The starting design was a 119-residue nanobody (VHH) modelled against a helix-turn-helix transcriptional regulator from Lactobacillaceae. All structures and outcomes described here were computed, and none was measured in the laboratory. Residues are numbered sequentially along each chain.

Target: MQDSSAFNIKSARVKAGFSQEQMANKLKMSRQTYREYENGRRVFRVDKAWEFSCLCNIPFKQIIFFEDNYTSSVVMKRKEQLECTK

Starting design: EVQLVESGGGLVQPGRSLTLSCAASGFTFSAYSMGWYRQAPGKQRELVAAIDDSYGLYADSVKGRFTISRDNAKNSIYLQMNSLRPEDTALYYCARPNLDRYGNLHPVWGQGTQVTVSS

A model of the two together, with the target as the first chain:
């Protein structure tokens, strides 16, 4: 990950001041399921990734969703510079 | 009052392109990430793309074909849709995040713009 990613899922939740149970409730899932995302056993789909970033009030480019040393088949670009210009 | 007005939808043939626009008003536009959702008949509304400052996230079904962008000076976001397919047929909504007083997420939606891809 590049230096611009300042948080993983756990550190983003902690910064936002939520317990795992509180965050799970806001994302409409069980605490057990949420823990799997936080431990890297599950990867948020784009909708939950965006919801999570909104709940934490952290831009999603600053959150590492895919840092897992087992597998990642999700292709997600960290930067799409072509959309920045008018 | 927060308003989101989508435009640019229409009837197009498969393989063609279309650009959707969303004009926003009533809030500090640059402070929010924004998104495009779509809803096909009989299906749940799904997130297609989201953008923070300049970085876009995309659903797998549209990666490589759709591009989200924003222009903070015009309080607008856009969705460039290339290589359109019949399964892209849906009502497309612009969305802004909205947290209620309990911290739960309830996005604000526009009225939507219809995209129909048919031969």
């Amino acid at each position: 990950m590049q230096d611009s990613s300042a948080f993983n899922i756990k550190s983003a939740r902690v910064k936002a001041g939520f317990s795992q149970e509180q965050m799970a409730n806001k994302l409409k899932m069980s605490r057990q399921t949420y823990r799997e995302y936080e431990n890297g056993r599950r990867v948020f789909r784009v909708d939950k990734a965006w919801e999570f970033s909104c709940l934490c009030n952290i831009p999603f480019k600053q959150i590492i969703f895919f840092e897992d040393n087992y597998t990642s088949s999700v292709v997600m670009k960290r930067k799409e510079q072509l959309e920045c210009t008018k | 009052e927060v308003q989101l007005v989508e435009s640019g939808g229409g009837l197009v043939q498969p393989g063609r392109s279309l650009t959707l626009s969303c004009a926003a008003s009533g809030f500090t536009f640059s402070a929010y990430s924004m998104g495009w959702y779509r809803q096909a008949p009989g299906k749940q509304r799904e997130l297609v793309a989201a953008i923070d400052d300049s970085y876009g996230l995309y659903a797998d079904s549209v990666k490589g074909r759709f591009t989200i962008s924003r222009d903070n000076a015009k309080n607008s976001i856009y969705l460039q849709m290339n290589s359109l397919r019949p399964e892209d047929t849906a009502l497309y909504y612009c969305a802004r995040p909205n947290l209620d007083r309990y911290g739960n997420l309830h996005p604000v939606w526009g009225q939507g713009t219809q995209v129909t891809v048919s031969s």

The nanobody sat on a largely helical surface, surrounding target W50 with S33 of CDR1, A50 of CDR2, P97 of CDR3 and framework residues Y37 and L47. CDR2 also covered target V46, F60 and K61, while CDR3 reached target K26, E51 and C54.

## Candidate 1

D53->S removed a CDR2 salt bridge to target K61, and R96->K altered a CDR3 residue with no persistent target contact. The candidate was predicted to bind better than the start and became the current lead. The pose shifted, with S53 only grazing target K61 and binder K96 still making no lasting contact. These contacts did not explain the gain, and neither replacement could be credited alone.

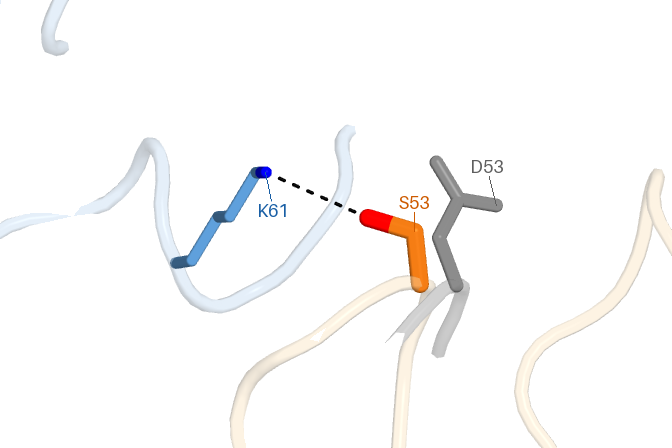
D53->S beside target K61, with the old side chain in gray, the new one in orange and the target residue in blue. Here and below, any dashes link polar atoms that lie close in one sampled model; the text counts only contacts that most of the models share.

## Candidate 2

L99->W enlarged a CDR3 residue that brushed target C54 and L55. Predicted binding was weaker, so leucine was retained. The tryptophan did rest against target C54, but its rigid ring may have been harder to accommodate beside that helix.

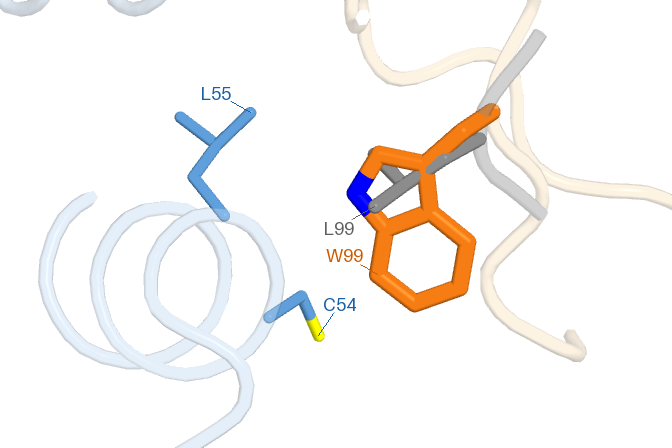
L99->W with target C54 and L55.

## Candidate 3

S53->E and L57->E placed two acidic groups in CDR2, where the serine had grazed target K61 and the leucine had covered target V46 and F60. The pair ranked worse than the current lead. E53 formed a salt bridge with target K61, while E57 kept contact with target F60 but lost V46. Placing a charge against a hydrophobic patch was a plausible cost, although the replacements were not separated.

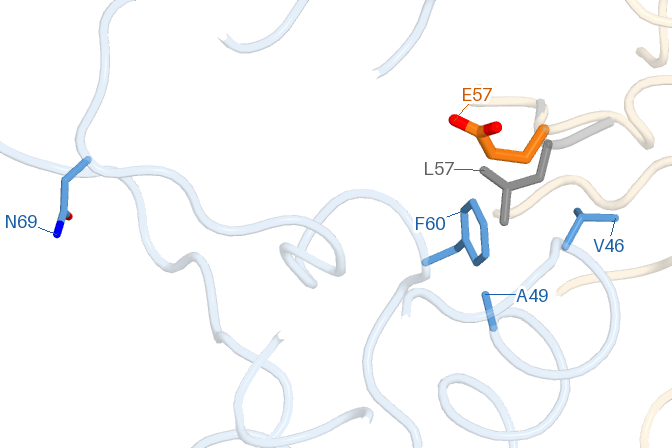
L57->E among target V46, A49, F60 and N69.

## Candidate 4

G103->D added a side chain to a CDR3 residue whose backbone hydrogen-bonded to target K26. Predicted affinity was essentially unchanged, and the current lead stood. In a shifted pose, D103 kept that bond and met target F18, while binder L99 settled against target L55. The cost of partly shielding a carboxylate from water may have offset the added packing.

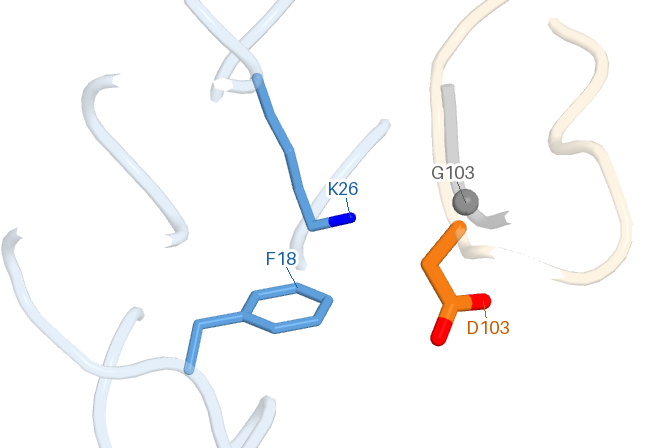
G103->D with target F18 and K26.

## Candidate 5

Y102->D exchanged an aromatic ring for an acid at another CDR3 position bonded through its backbone to target K26. The replacement was predicted to be tolerated, without benefit, and was not carried forward. The hydrogen bond persisted, suggesting that the main chain mattered more here than the side chain.

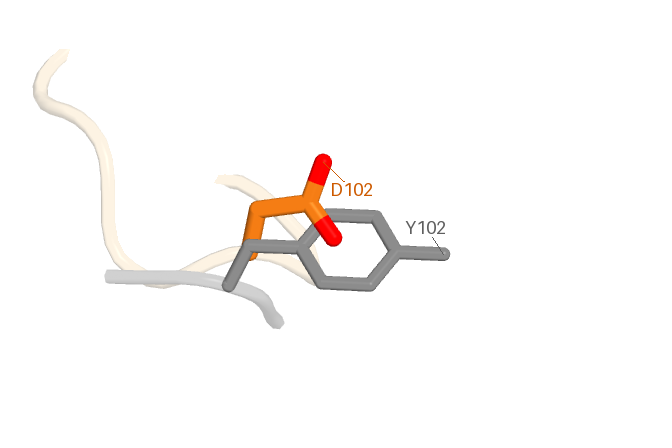
Y102->D, with the earlier binder superimposed on the new pose.

## Candidate 6

L57->Y and P97->W introduced aromatic rings where the leucine had contacted target V46 and F60, and the proline target W50 and C54. This candidate was predicted to bind worse and was set aside. Its placement was too uncertain to assign contacts. Crowding at either position was a possible cause.

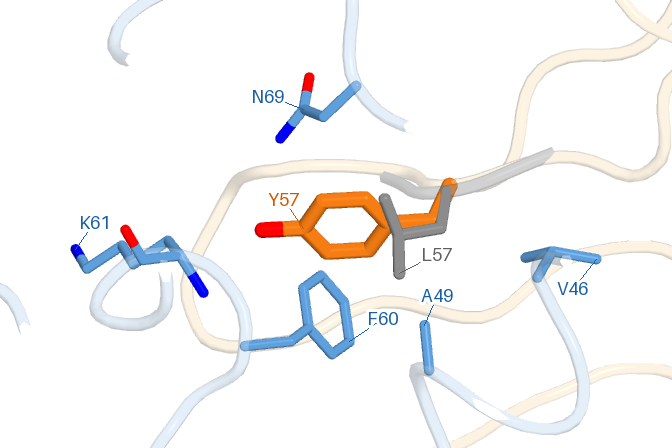
L57->Y superimposed on the earlier pose, near target V46, A49, F60, K61 and N69.

## Candidate 7

S33->L changed the CDR1 serine that lay against target W50 and hydrogen-bonded to it. Predicted binding was far weaker, and serine was kept. No reliable binding geometry emerged. Leucine is bulkier and lacks a hydroxyl, so it probably both removed the bond and crowded the tryptophan.

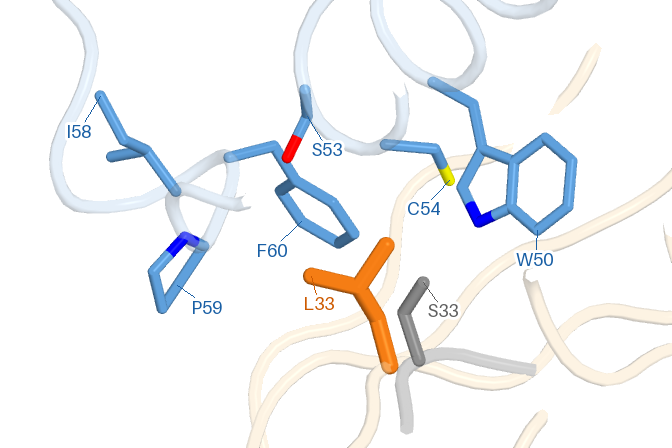
S33->L with target W50, C54, F60 and their neighbours.

## Candidate 8

P97->M put a flexible side chain in place of the proline resting on target W50 and C54. The candidate ranked far worse than the current lead and could not be placed with confidence. Proline restricts the backbone as well as offering a compact nonpolar surface, and methionine may have preserved neither the loop shape nor the fit.

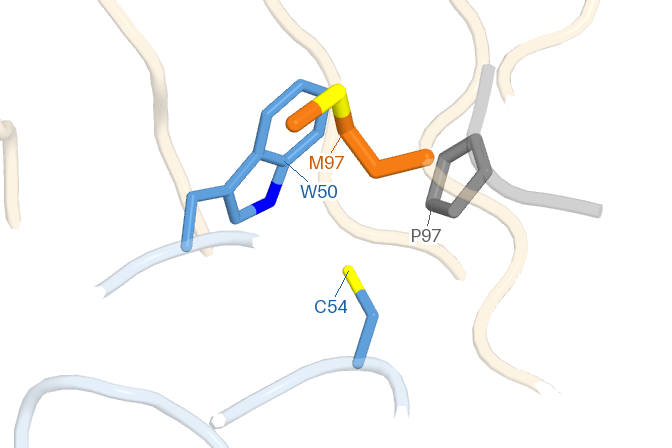
P97->M overlaid on the earlier pose, beside target W50 and C54.

## Candidate 9

S54->T altered a CDR2 residue without a stable target contact, and Y102->F removed the hydroxyl from a residue whose backbone bonded to target K26. The candidate ranked about level with the current lead, which was retained. The pose shifted, T54 lightly touched target K61, and F102 kept the backbone bond, consistent with both side chains being peripheral.

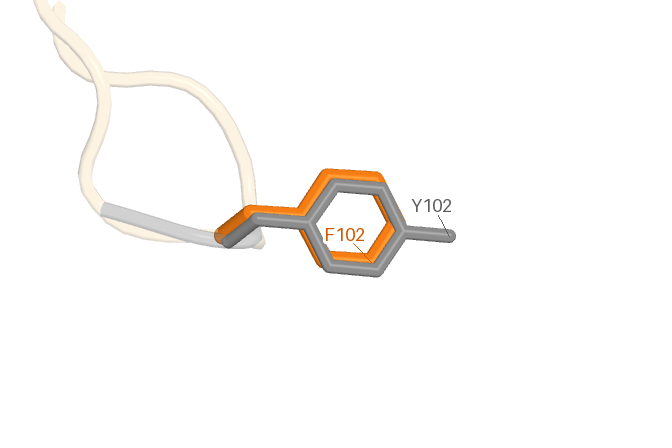
The binder replacement Y102->F.

## Candidate 10

G35->R in CDR1 and S53->I in CDR2 enlarged two small residues that made marginal contact with target W50 and K61, respectively. Predicted affinity was much lower, and neither replacement was kept. The complex had no dependable pose. Arginine may have intruded on the space around target W50, but a contribution from isoleucine could not be excluded.

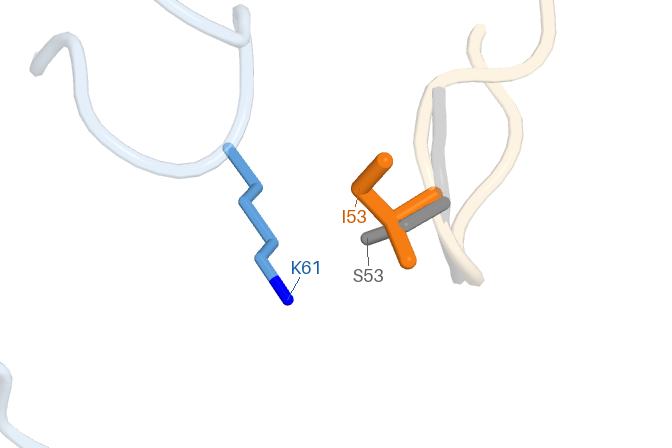
S53->I superimposed on the earlier pose, near target K61.

## Candidate 11

S54->I and Y58->R changed CDR2, where the serine had no regular partner and the tyrosine skimmed target V46. Together they were predicted to be damaging, and the current lead stood. In a shifted pose, I54 met target K86 and R58 formed a salt bridge with target E83, while binder Y55 lost its contact with target F60. The new contacts near the target's C-terminus may have been a poor exchange for that aromatic packing.

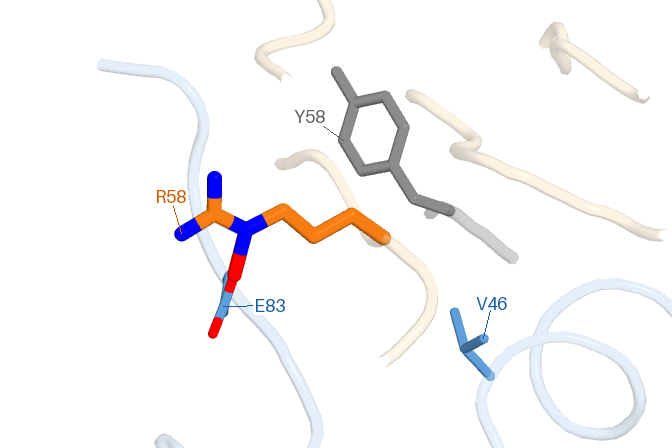
Y58->R with target V46 and E83.

## Candidate 12

I51->P altered a CDR2 residue in slight contact with target F60, and P97->K replaced the proline lying against target W50 and C54. The candidate was predicted to bind far worse and was dropped. No trustworthy pose was obtained. Loss of P97 could have sufficed, given the methionine result, although the new proline might also have distorted the strand leading into the CDR2 loop.

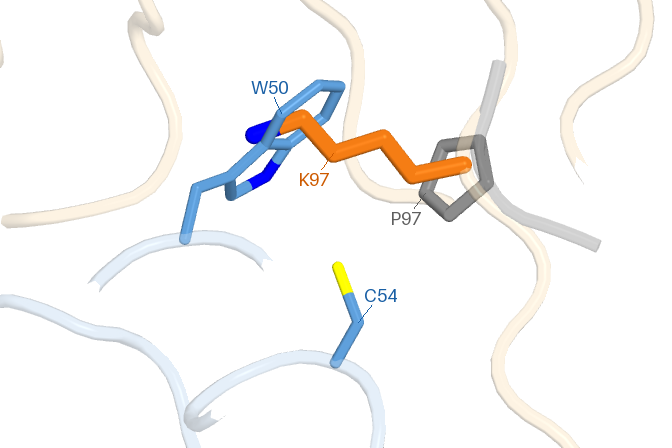
P97->K overlaid on the earlier pose, with target W50 and C54.

## Candidate 13

G103->R placed a long, basic side chain on the residue whose backbone bonded to target K26. Predicted binding was stronger, and this candidate became the current lead. R103 kept that bond, lay against target F18 and hydrogen-bonded to the backbone of target A16. As the pose shifted, binder L99 engaged target L55 and binder N104 bonded to target K26. Aspartate had also produced the F18 and L55 contacts without benefit, so the added hydrogen bonds were the likelier source of the gain. Arginine can reach and donate to a backbone carbonyl, which aspartate cannot.

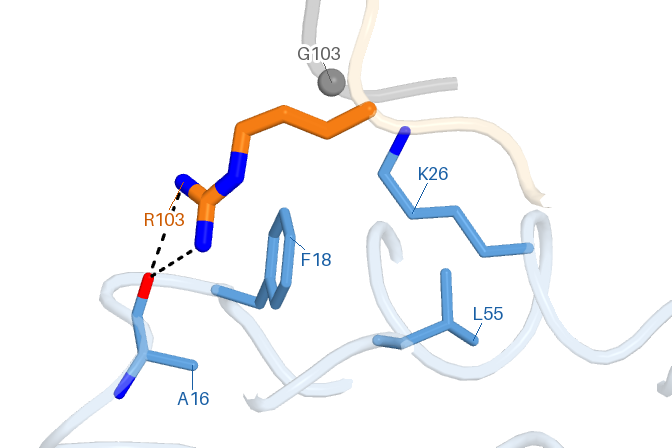
G103->R among target A16, F18, K26 and L55.

## Candidate 14

P107->F changed a CDR3 proline that had no sustained contact with the target. The replacement was predicted to be advantageous and joined the current lead. With a shift in pose, F107 lay against target W50 and E51, and binder L105 gained contact with target L55. The phenyl ring probably extended the nonpolar enclosure of the tryptophan to a surface that proline had not reached.

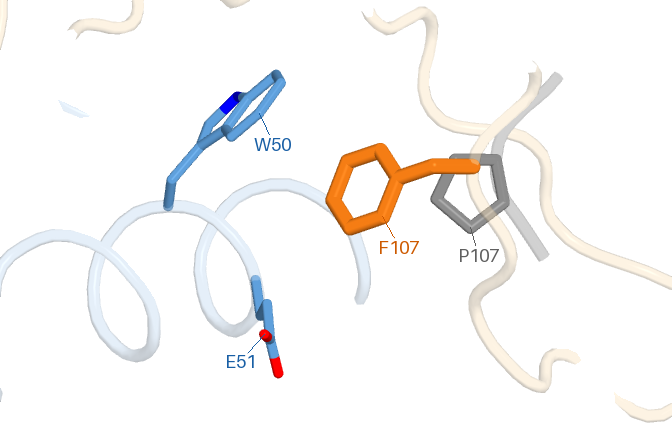
P107->F beside target W50 and E51.

## Candidate 15

S54->T was combined with Y102->D. In the current lead, the serine grazed target K61 and the tyrosine backbone still bonded to target K26. Predicted affinity stayed about the same, and the pair was not adopted. T54 made no lasting contact and D102 preserved the bond, again suggesting little dependence on these side chains.

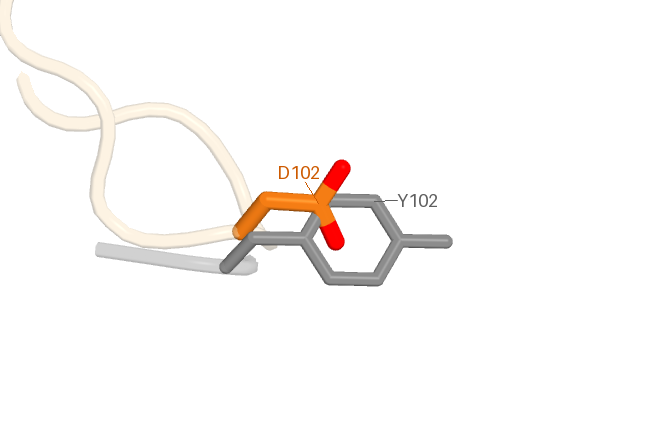
The binder replacement Y102->D.

## Candidate 16

D52->E lengthened a CDR2 residue that contacted target P59, F60 and K61 and bonded to the K61 backbone, while Y102->N varied the residue bonded to target K26. Predicted binding was comparable, leaving the current lead in place. In a shifted pose, E52 retained target P59 and F60 and bonded to the F60 backbone instead. N102 kept its backbone bond, but binder S53 lost a hydrogen bond it had by then formed with target K61. The longer acid apparently found a roughly equivalent arrangement on the same stretch of target.

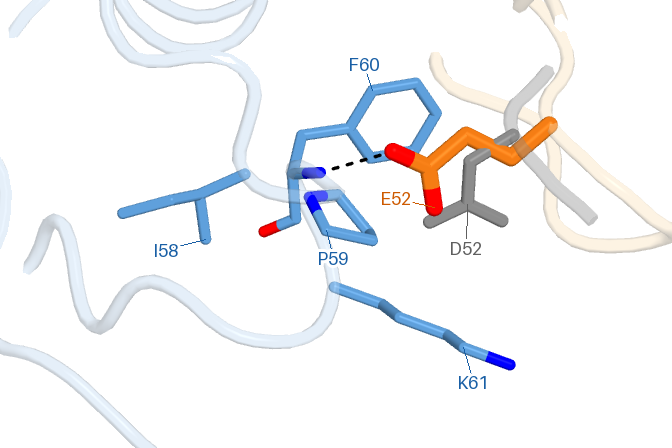
D52->E with target I58, P59, F60 and K61.

## Final design and target preferences

Candidate 14 was the best design overall. It carried D53->S, R96->K, G103->R and P107->F, ranked far better than the start, and had a confidently predicted interface.

Final design: EVQLVESGGGLVQPGRSLTLSCAASGFTFSAYSMGWYRQAPGKQRELVAAIDSSYGLYADSVKGRFTISRDNAKNSIYLQMNSLRPEDTALYYCAKPNLDRYRNLHFVWGQGTQVTVSS

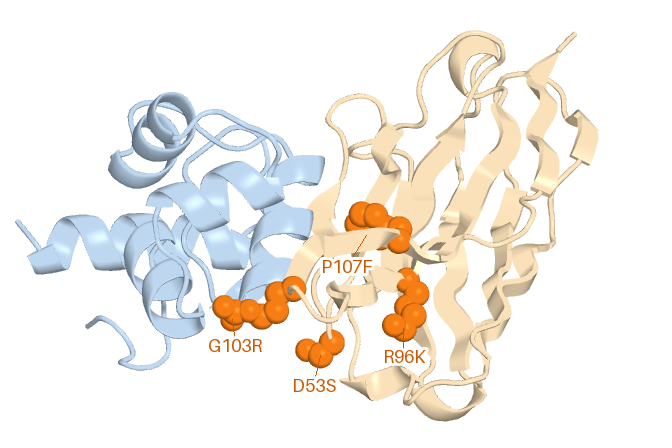
The final complex, with the target in pale blue, the binder in pale orange and the side chains that differ from the start as orange spheres.

The predictions favored a binder that closely enclosed target W50, using a small hydrogen-bonding serine at 33, proline at 97 and an aromatic ring at 107, supported by Y37, L47 and A50. Around this core, they favored nonpolar L57 against target F60, L99 and L105 against target L55, and a long hydrogen-bond donor at 103 reaching target A16 and F18. Binder position 52 accepted either acid beside target P59 and F60, and position 102 accepted every side chain tried, probably because it bound through its backbone.

The clearest changes to avoid were leucine at binder position 33 and loss of P97, with a smaller predicted penalty for tryptophan at 99. Bulk at 35, proline at 51 and an acid or aromatic ring at 57 were also suspect, although each appeared only in a pair. New salt bridges to target K61 or E83 did not ensure higher predicted affinity, whereas the favored CDR3 replacements added contacts while preserving the fit around target W50.